Biochemist: The target is VapC, a bacterial ribonuclease, and the binder is a nanobody.

The target sequence is: MRLLLDTNVLSEVTKPRPDEAVLKWLHGLDEDRTFISIVSIAEIRRGVALMDAGRKRGALDEWLTYDLPQRFENRIIPVEGPVASAWGDLMALAKRSGRGLASMHGLIAATAVAHQLTLATRNTKDFEGFGIDIVDPWGV

The starting nanobody is: QVQLVETGGGLVQPGGSLRLSCTASGFTRRYLVATWYRQAPGKQRELVAVISLVDGTTNYTDSVRGRFTISRDNTKNMVYLQMNSLKPEDTAVYYCNVGLLPSWGQGTQVTVSS

In silico complex, binder last:
Amino acid sequence: MRLLLDTNVLSEVTKPRPDEAVLKWLHGLDEDRTFISIVSIAEIRRGVALMDAGRKRGALDEWLTYDLPQRFENRIIPVEGPVASAWGDLMALAKRSGRGLASMHGLIAATAVAHQLTLATRNTKDFEGFGIDIVDPWGV
Amino acid sequence: QVQLVETGGGLVQPGGSLRLSCTASGFTRRYLVATWYRQAPGKQRELVAVISLVDGTTNYTDSVRGRFTISRDNTKNMVYLQMNSLKPEDTAVYYCNVGLLPSWGQGTQVTVSS
């Protein structure tokens, strides 16, 4: 199974008390088949930038700047032609269907479509109906 | 890729103590979470202890709460599991993990027997 981790799965480790079932699930994954979107890095970067200066912000900044990119390397998927095309199609589908799909969620969904990945997310309902295989690590 | 080495296991009598160590190398920037797992013969690997490396918050499975303590030394990039009041049911291979994705070492054997 080739997985795309949504931002909320990726950011679980930033919490004071990460969900233990999610941690166990993450630790059972095949690293070589696990991907993230550059959009998730952008979302987490925004969250860190909004934090007050301090030790926690500094630790998260180092993790996001050094650990995360070095661990994933070429498994960080950029927004390029295939993702951009899939995004346009998905946003049009969402609009015609009367659904509210936020632009950033749309880019994550488009990444999953363009690269034929299964999306791991807590927000399964946000992504249903777009032709994406979905798994919920919190639902065990 | 992160390389993990678990040490400190051994043979001990019931009621005894051991301190396990986990050294992470190769890829050594700050990790946000560390865990200890154990696997007894014929059983599934189970999560034993978790520590947030951001704020030091810890959690334990019920069977070890009050007897085991997970801790860290960020200056040495080390994680520890202090195991007190050991029981025969604690006999297992103990594995550590750091960070988001799996990286498994060889583990360290803990044997508690009279």
């Amino acid at each position: 199974m080739r997985l795309l981790l949504d931002t909320n799965v990726l950011s679980e480790v930033t919490k004071p008390r990460p969900d233990e079932a999610v941690l166990k699930w993450l630790h059972g994954l095949d690293e070589d088949r696990t991907f993230i979107s550059i959009v998730s890095i952008a979302e987490i970067r925004r969250g860190v930038a909004l934090m007050d200066a301090g030790r926690k912000r500094g630790a998260l900044d180092e993790w996001l700047t050094y650990d995360l990119p070095q661990r994933f390397e070429n498994r960080i998927i950029p927004v390029e032609g295939p993702v951009a095309s899939a995004w346009g199609d998905l946003m049009a589908l969402a609009k015609r269907s009367g659904r509210g799909l936020a632009s950033m969620h749309g880019l994550i969904a488009a990444t999953a479509v363009a690269h034929q990945l299964t999306l791991a997310t807590r927000n399964t309902k946000d992504f249903e109906g777009f032709g994406i295989d979905i798994v919920d690590p919190w639902g065990v | 890729q992160v390389q993990l080495v678990e040490t400190g296991g051994g043979l001990v009598q019931p009621g005894g103590s051991l301190r396990l160590s986990c050294t992470a190398s190769g890829f050594t920037r700050r990790y946000l979470v560390a865990t200890w797992y154990r696997q007894a013969p014929g059983k599934q690997r189970e999560l034993v202890a978790v520590i947030s490396l951001v704020d030091g918050t810890t959690n334990y499975t019920d069977s070890v709460r009050g007897r085991f303590t997970i801790s860290r030394d960020n200056t040495k990039n080390m994680v520890y599991l202090q195991m007190n009041s050991l029981k025969p049911e604690d006999t297992a291979v103990y594995y550590c993990n750091v960070g988001l994705l799996p990286s498994w070492g060889q583990g360290t054997q803990v044997t508690v027997s009279s």

What does the site look like?

Structural biologist: It is mostly helical, with adjoining loops, and mixes hydrophobic side chains with charged ones. Every structure and outcome here is a prediction, and none rests on measurement. Numbering runs sequentially along each chain rather than by an antibody scheme. Substitutions are always in the nanobody, and each is compared with the working design, the best so far.

Biochemist: We begin in CDR1 with Leu32→Gln. What does the leucine touch?

Structural biologist: It nestles among the target's Val13, Thr14, Leu60 and Trp63. With glutamine, computed binding goes down sharply, and the model finds no reliable placement for the nanobody. A polar amide is probably a poor match for this largely hydrophobic patch.

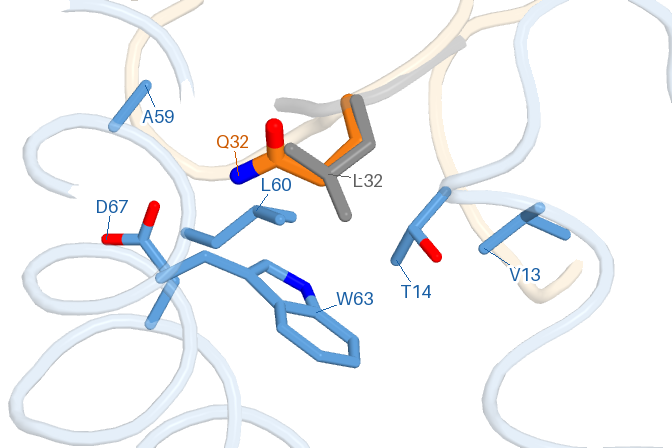
Leu32→Gln near the target's Val13, Thr14, Leu60 and Trp63, with the old side chain gray, the new one orange and target residues blue. The close-ups each come from a single predicted structure, whose polar contacts are dashed; the discussion ignores those that don't recur across predictions.

Biochemist: What about Thr35→Arg, also in CDR1?

Structural biologist: The threonine rests against the target's His27. Arginine is predicted to be very harmful, leaving no trustworthy model of the complex. The binder's Tyr37 and Trp104 also gather around that histidine, so there may be little room for a long, charged side chain.

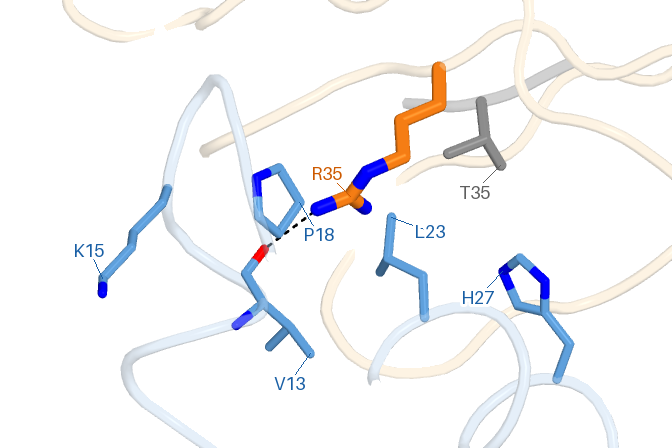
Thr35→Arg with the target's Val13, Leu23 and His27.

Biochemist: And Tyr31→Arg, in the same loop?

Structural biologist: The tyrosine only grazes the target's Asp67. This variant is inferior by the score. Arginine makes fuller contact with Asp67, but no salt bridge appears, and the binder's Phe27 loses the target's Gln70. Bringing opposite charges together evidently need not pay. The starting nanobody remains the working design.

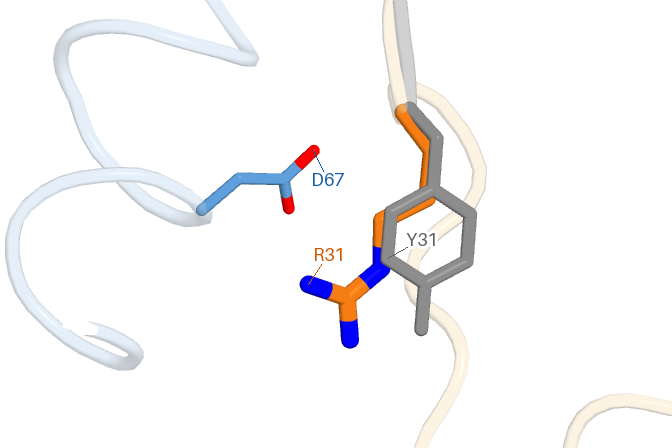
Tyr31→Arg beside the target's Asp67.

Biochemist: How does Ser52→Gln fare in CDR2?

Structural biologist: The serine sits against the target's Pro16, and replacing it is predicted to improve binding. Glutamine keeps that contact and hydrogen-bonds to the target backbone at Val13 and Lys15. Its longer reach probably engages groups that serine cannot, outweighing a hydrogen bond lost between the binder's Asn59 and the target's Arg17. Gln52 joins the working design.

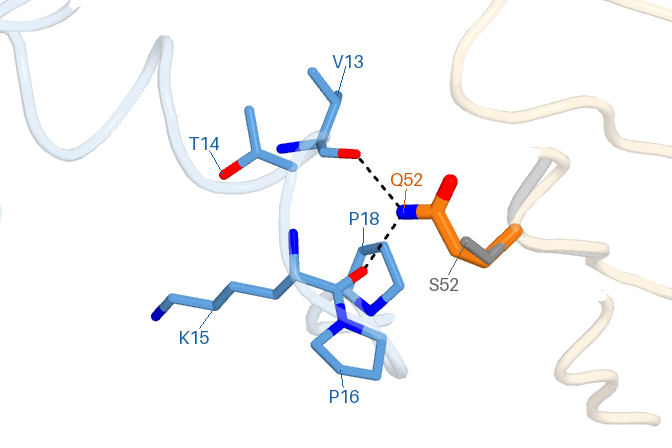
Ser52→Gln with the target's Val13, Lys15 and Pro16.

Biochemist: In CDR3, what happens with Pro102→Ala?

Structural biologist: The proline leans on the target's His27, and its backbone hydrogen-bonds to the target's Arg71. Computed binding goes up with alanine, which preserves both interactions. Elsewhere, the binder's Val54 gains a backbone hydrogen bond to the target's Arg55, while the binder's Asn97 loses His27. The local contacts don't explain the gain, though removing proline's ring might let the loop settle more comfortably. Ala102 is carried forward.

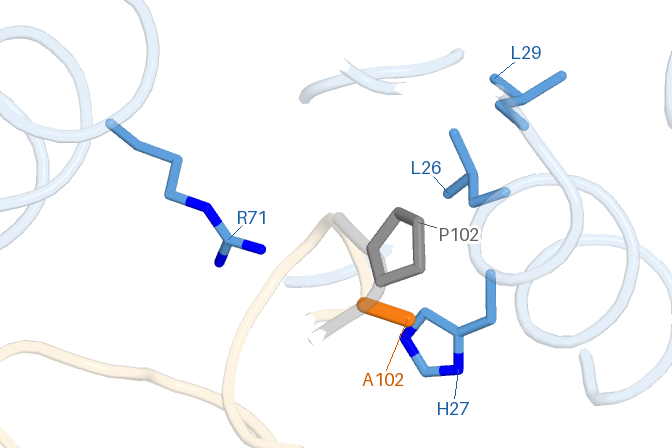
Pro102→Ala with the target's Leu26, His27 and Arg71.

Biochemist: The next round returns to CDR1 with Tyr31→Leu.

Structural biologist: The tyrosine still just brushes the target's Asp67. Leucine is predicted to be harmless, but no help. It has no lasting contact with the target, and the bond from the binder's Val54 to the target's Arg55 disappears. The aromatic ring seems dispensable, so the earlier penalty may reflect something arginine introduced. Tyr31 stays.

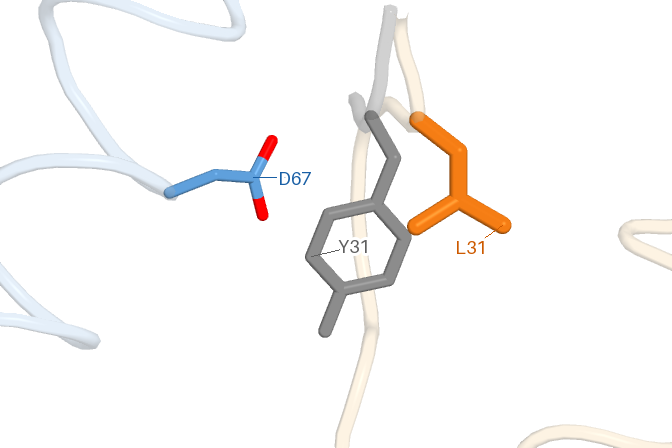
Tyr31→Leu beside the target's Asp67.

Biochemist: What does Ala102→Leu do in CDR3?

Structural biologist: The alanine lies against the target's His27, with its backbone bonded to the target's Arg71. The leucine variant is far less likely to bind, by the model, and cannot be placed with confidence. Since proline and alanine both fit, I infer a tight space that cannot take a longer, branched side chain.

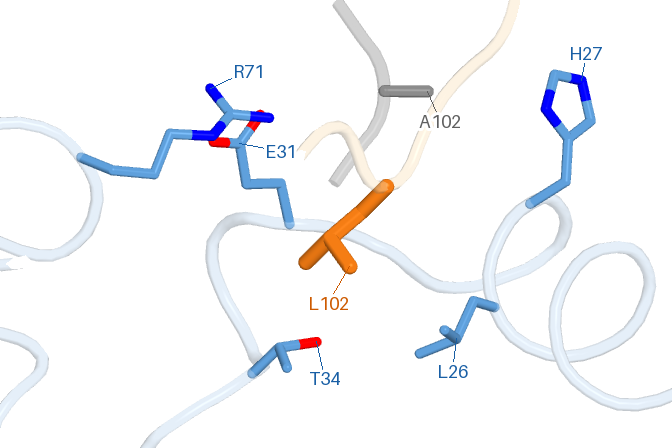
Ala102→Leu among the target's Leu26, His27, Glu31 and Arg71.

Biochemist: And next door, Ser103→Thr?

Structural biologist: The serine hydrogen-bonds to the target's Arg71. Computed binding holds about level. Threonine makes that bond too, and its extra methyl group apparently adds nothing useful, so the working design keeps serine.

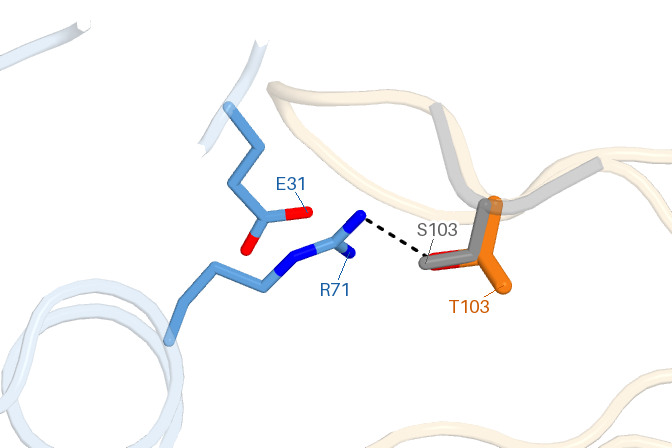
Ser103→Thr with the target's Glu31 and Arg71.

Biochemist: Staying in CDR3, how about Leu101→Phe?

Structural biologist: The leucine touches the target's Glu31 and Phe72, and its backbone hydrogen-bonds to the target's Arg71. The two versions are roughly equal by the score. Phenylalanine contacts all of these and reaches the target's Thr34, but lacks the backbone bond. The binder's Arg30 gains a salt bridge to the target's Glu62, among other additions, while the binder's Ser103 and Trp104 lose their hold on Arg71 and His27, respectively. Gains and losses plausibly cancel, and Leu101 stays.

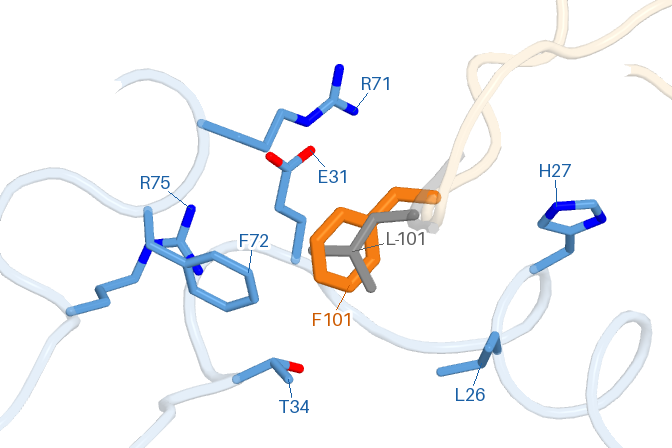
Leu101→Phe with the target's Glu31, Thr34, Arg71 and Phe72.

Biochemist: What comes of Val50→Arg in CDR2?

Structural biologist: The valine meets the target's Leu23. Arginine is predicted to impair binding severely. It contacts the target's Pro18 instead, and the binder's Gln52 loses the target's Pro16. Farther off, the binder's Arg30 gives up the target's Glu62 and Tyr66, although the binder's Arg29 picks up Tyr66. The likely cost is trading a hydrophobic contact for a charge with no partner.

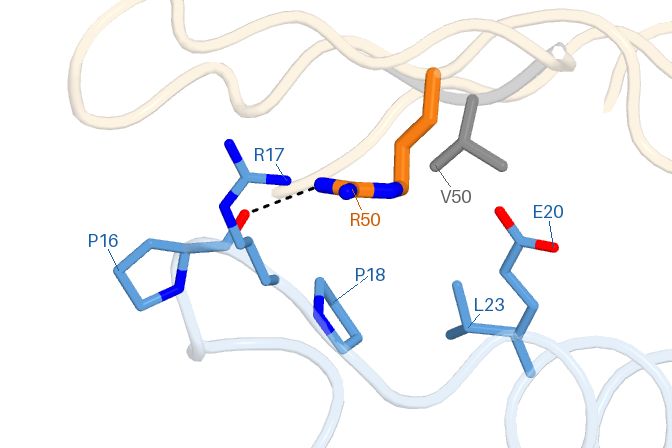
Val50→Arg with the target's Pro16, Pro18, Glu20 and Leu23.

Biochemist: Then there is Leu100→Arg, in CDR3.

Structural biologist: This leucine is tucked among the target's Leu10, Val13, Leu26 and Phe72, with a backbone hydrogen bond to the target's His27. Computed binding goes down steeply, and no convincing arrangement of the complex emerges. Such a nonpolar pocket would offer little to make up for stripping water from a charged group.

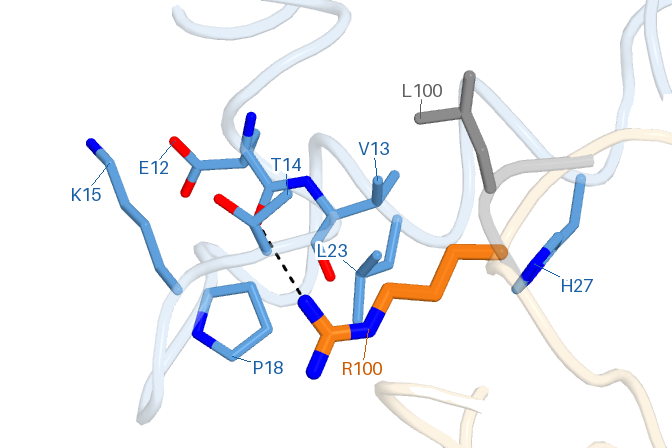
Leu100→Arg with the target's Val13, Leu23 and His27.

Biochemist: And Leu100→Tyr at the same position?

Structural biologist: It replaces the same leucine in the same hydrophobic pocket, and the result is far inferior by the score. Tyrosine keeps the target's Val13 and Phe72 and reaches its Trp63, Leu68 and Arg71, but loses Leu10, Leu26 and the backbone bond to His27. The binder's Ser103 also loses its bond to Arg71. Taken with arginine, this suggests that the pocket needs leucine's size and shape as well as its nonpolar character. Leu100 stays.

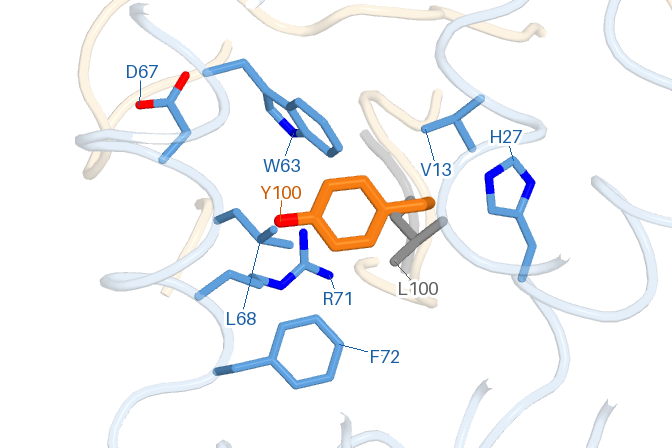
Leu100→Tyr among the target's Val13, Trp63, Leu68, Arg71 and Phe72.

Biochemist: Back in CDR2, what about Asp55→Tyr?

Structural biologist: The aspartate makes only glancing contact with the target's Pro16. Tyrosine is predicted to be helpful. It lies against the target's Lys15, Pro16 and Lys56, where proline's ring and the lysines' hydrocarbon stems probably suit an aromatic surface. The binder's Gln52 adds contacts with Lys15 and the target's Pro18, and the binder's Thr57 hydrogen-bonds to the Pro16 backbone, although the Ser103 bond to the target's Arg71 goes. Tyr55 enters the working design.

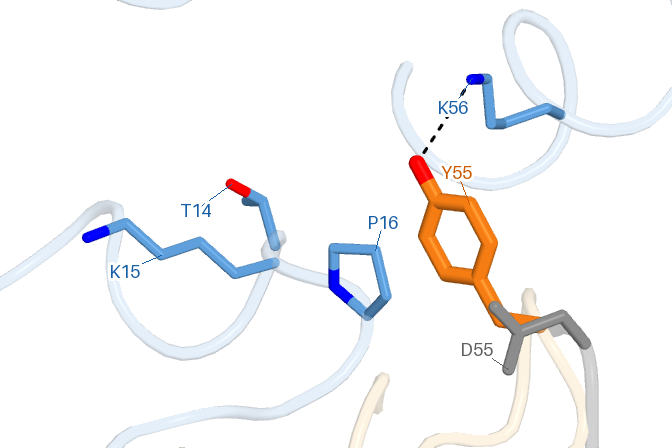
Asp55→Tyr with the target's Lys15, Pro16 and Lys56.

Biochemist: How does Thr28→Asp do in CDR1?

Structural biologist: The threonine skims the target's Asp67 and Gln70. Computed binding is essentially unchanged. Aspartate stays just as loosely associated with them and with the target's Tyr66, so the position is probably too peripheral for its charge to matter. Thr28 is retained.

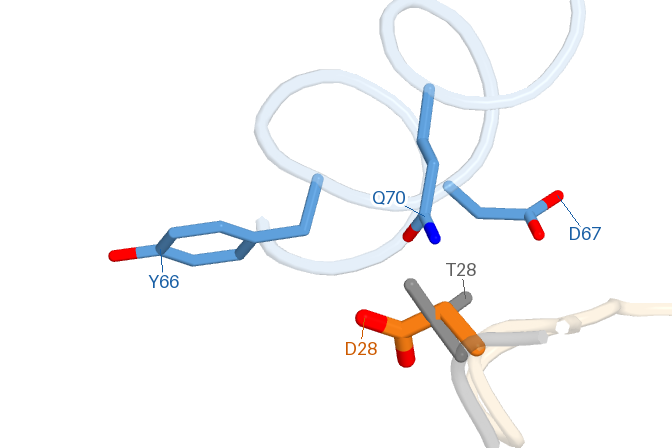
Thr28→Asp near the target's Tyr66, Asp67 and Gln70.

Biochemist: And Gln52→Trp in CDR2?

Structural biologist: The glutamine hydrogen-bonds to the target backbone at Val13 and Lys15, and touches the target's Lys15, Pro16 and Pro18. The tryptophan variant is about as likely to bind, by the model. It gives up the hydrogen bonds and spreads over the target's Val13, Pro18, Glu20 and Leu23, while the binder's Leu32 loses the target's Thr14 and Leu60. Broad packing seems to compensate for those losses without exceeding them, so Gln52 stays.

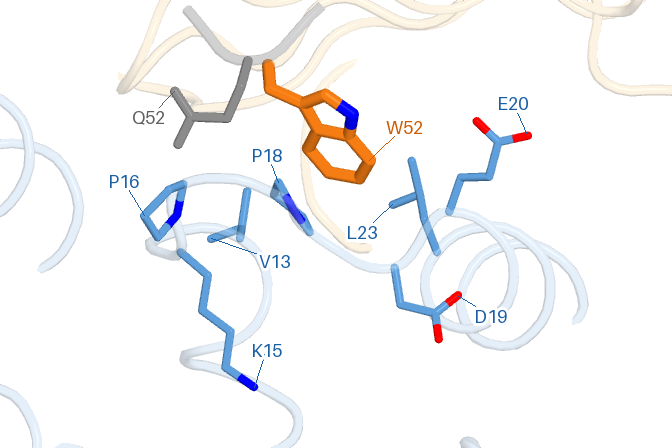
Gln52→Trp with the target's Val13, Lys15, Pro18, Glu20 and Leu23.

Biochemist: What happens with Val50→Tyr, in the same loop?

Structural biologist: The valine now contacts the target's Glu20 and Leu23. Tyrosine is predicted to leave binding much as it was. It keeps Leu23, touches the target's Pro18 and hydrogen-bonds to that proline's backbone, but some other contacts go, including that of the binder's Asn59 with Glu20. Since a large ring is tolerated, arginine's trouble here was probably more than bulk. Val50 remains.

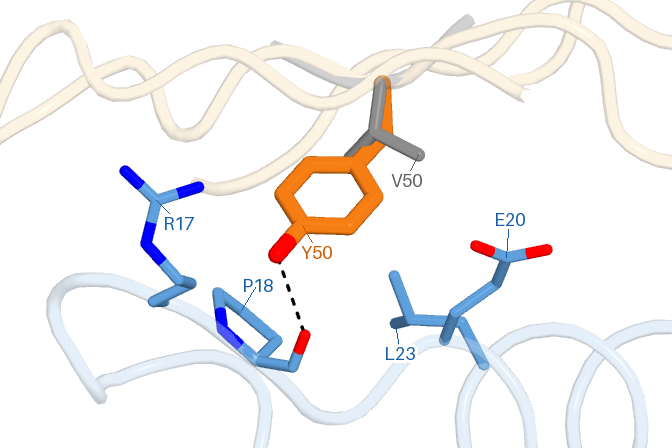
Val50→Tyr with the target's Pro18, Glu20 and Leu23.

Biochemist: Which design comes out best overall?

Structural biologist: The one carrying Ser52→Gln, Pro102→Ala and Asp55→Tyr. It is far superior to the starting nanobody by the score, and its interface is predicted with confidence.

Its sequence is: QVQLVETGGGLVQPGGSLRLSCTASGFTRRYLVATWYRQAPGKQRELVAVIQLVYGTTNYTDSVRGRFTISRDNTKNMVYLQMNSLKPEDTAVYYCNVGLLASWGQGTQVTVSS

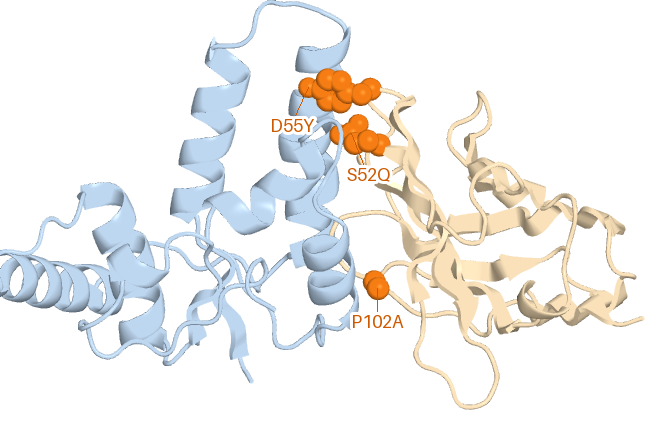
The whole final complex, with the target pale blue, the binder pale orange and the side chains that differ from the start as orange spheres.

Biochemist: So what does this target want from a binder?

Structural biologist: The predictions favor leucine at binder positions 32 and 100 as hydrophobic anchors, the first against the target's Val13, Leu60 and Trp63, the second among its Leu10, Val13, Leu26 and Phe72. Around the target's His27, they favor compact side chains, threonine at binder position 35 and alanine at 102. Along the target's loop around Pro16, they favor tyrosine at binder position 55 and a longer reach than serine's at 52, whether through glutamine's hydrogen bonds or tryptophan's packing.

Binder position 50 accepts valine or tyrosine against the target's Leu23, and 101 accepts leucine or phenylalanine against its Phe72. Positions 28 and 103 tolerate the modest changes tried. The predictions argue against arginine at binder positions 31, 35, 50 and 100, a polar amide at 32, and extra bulk at 100 or 102.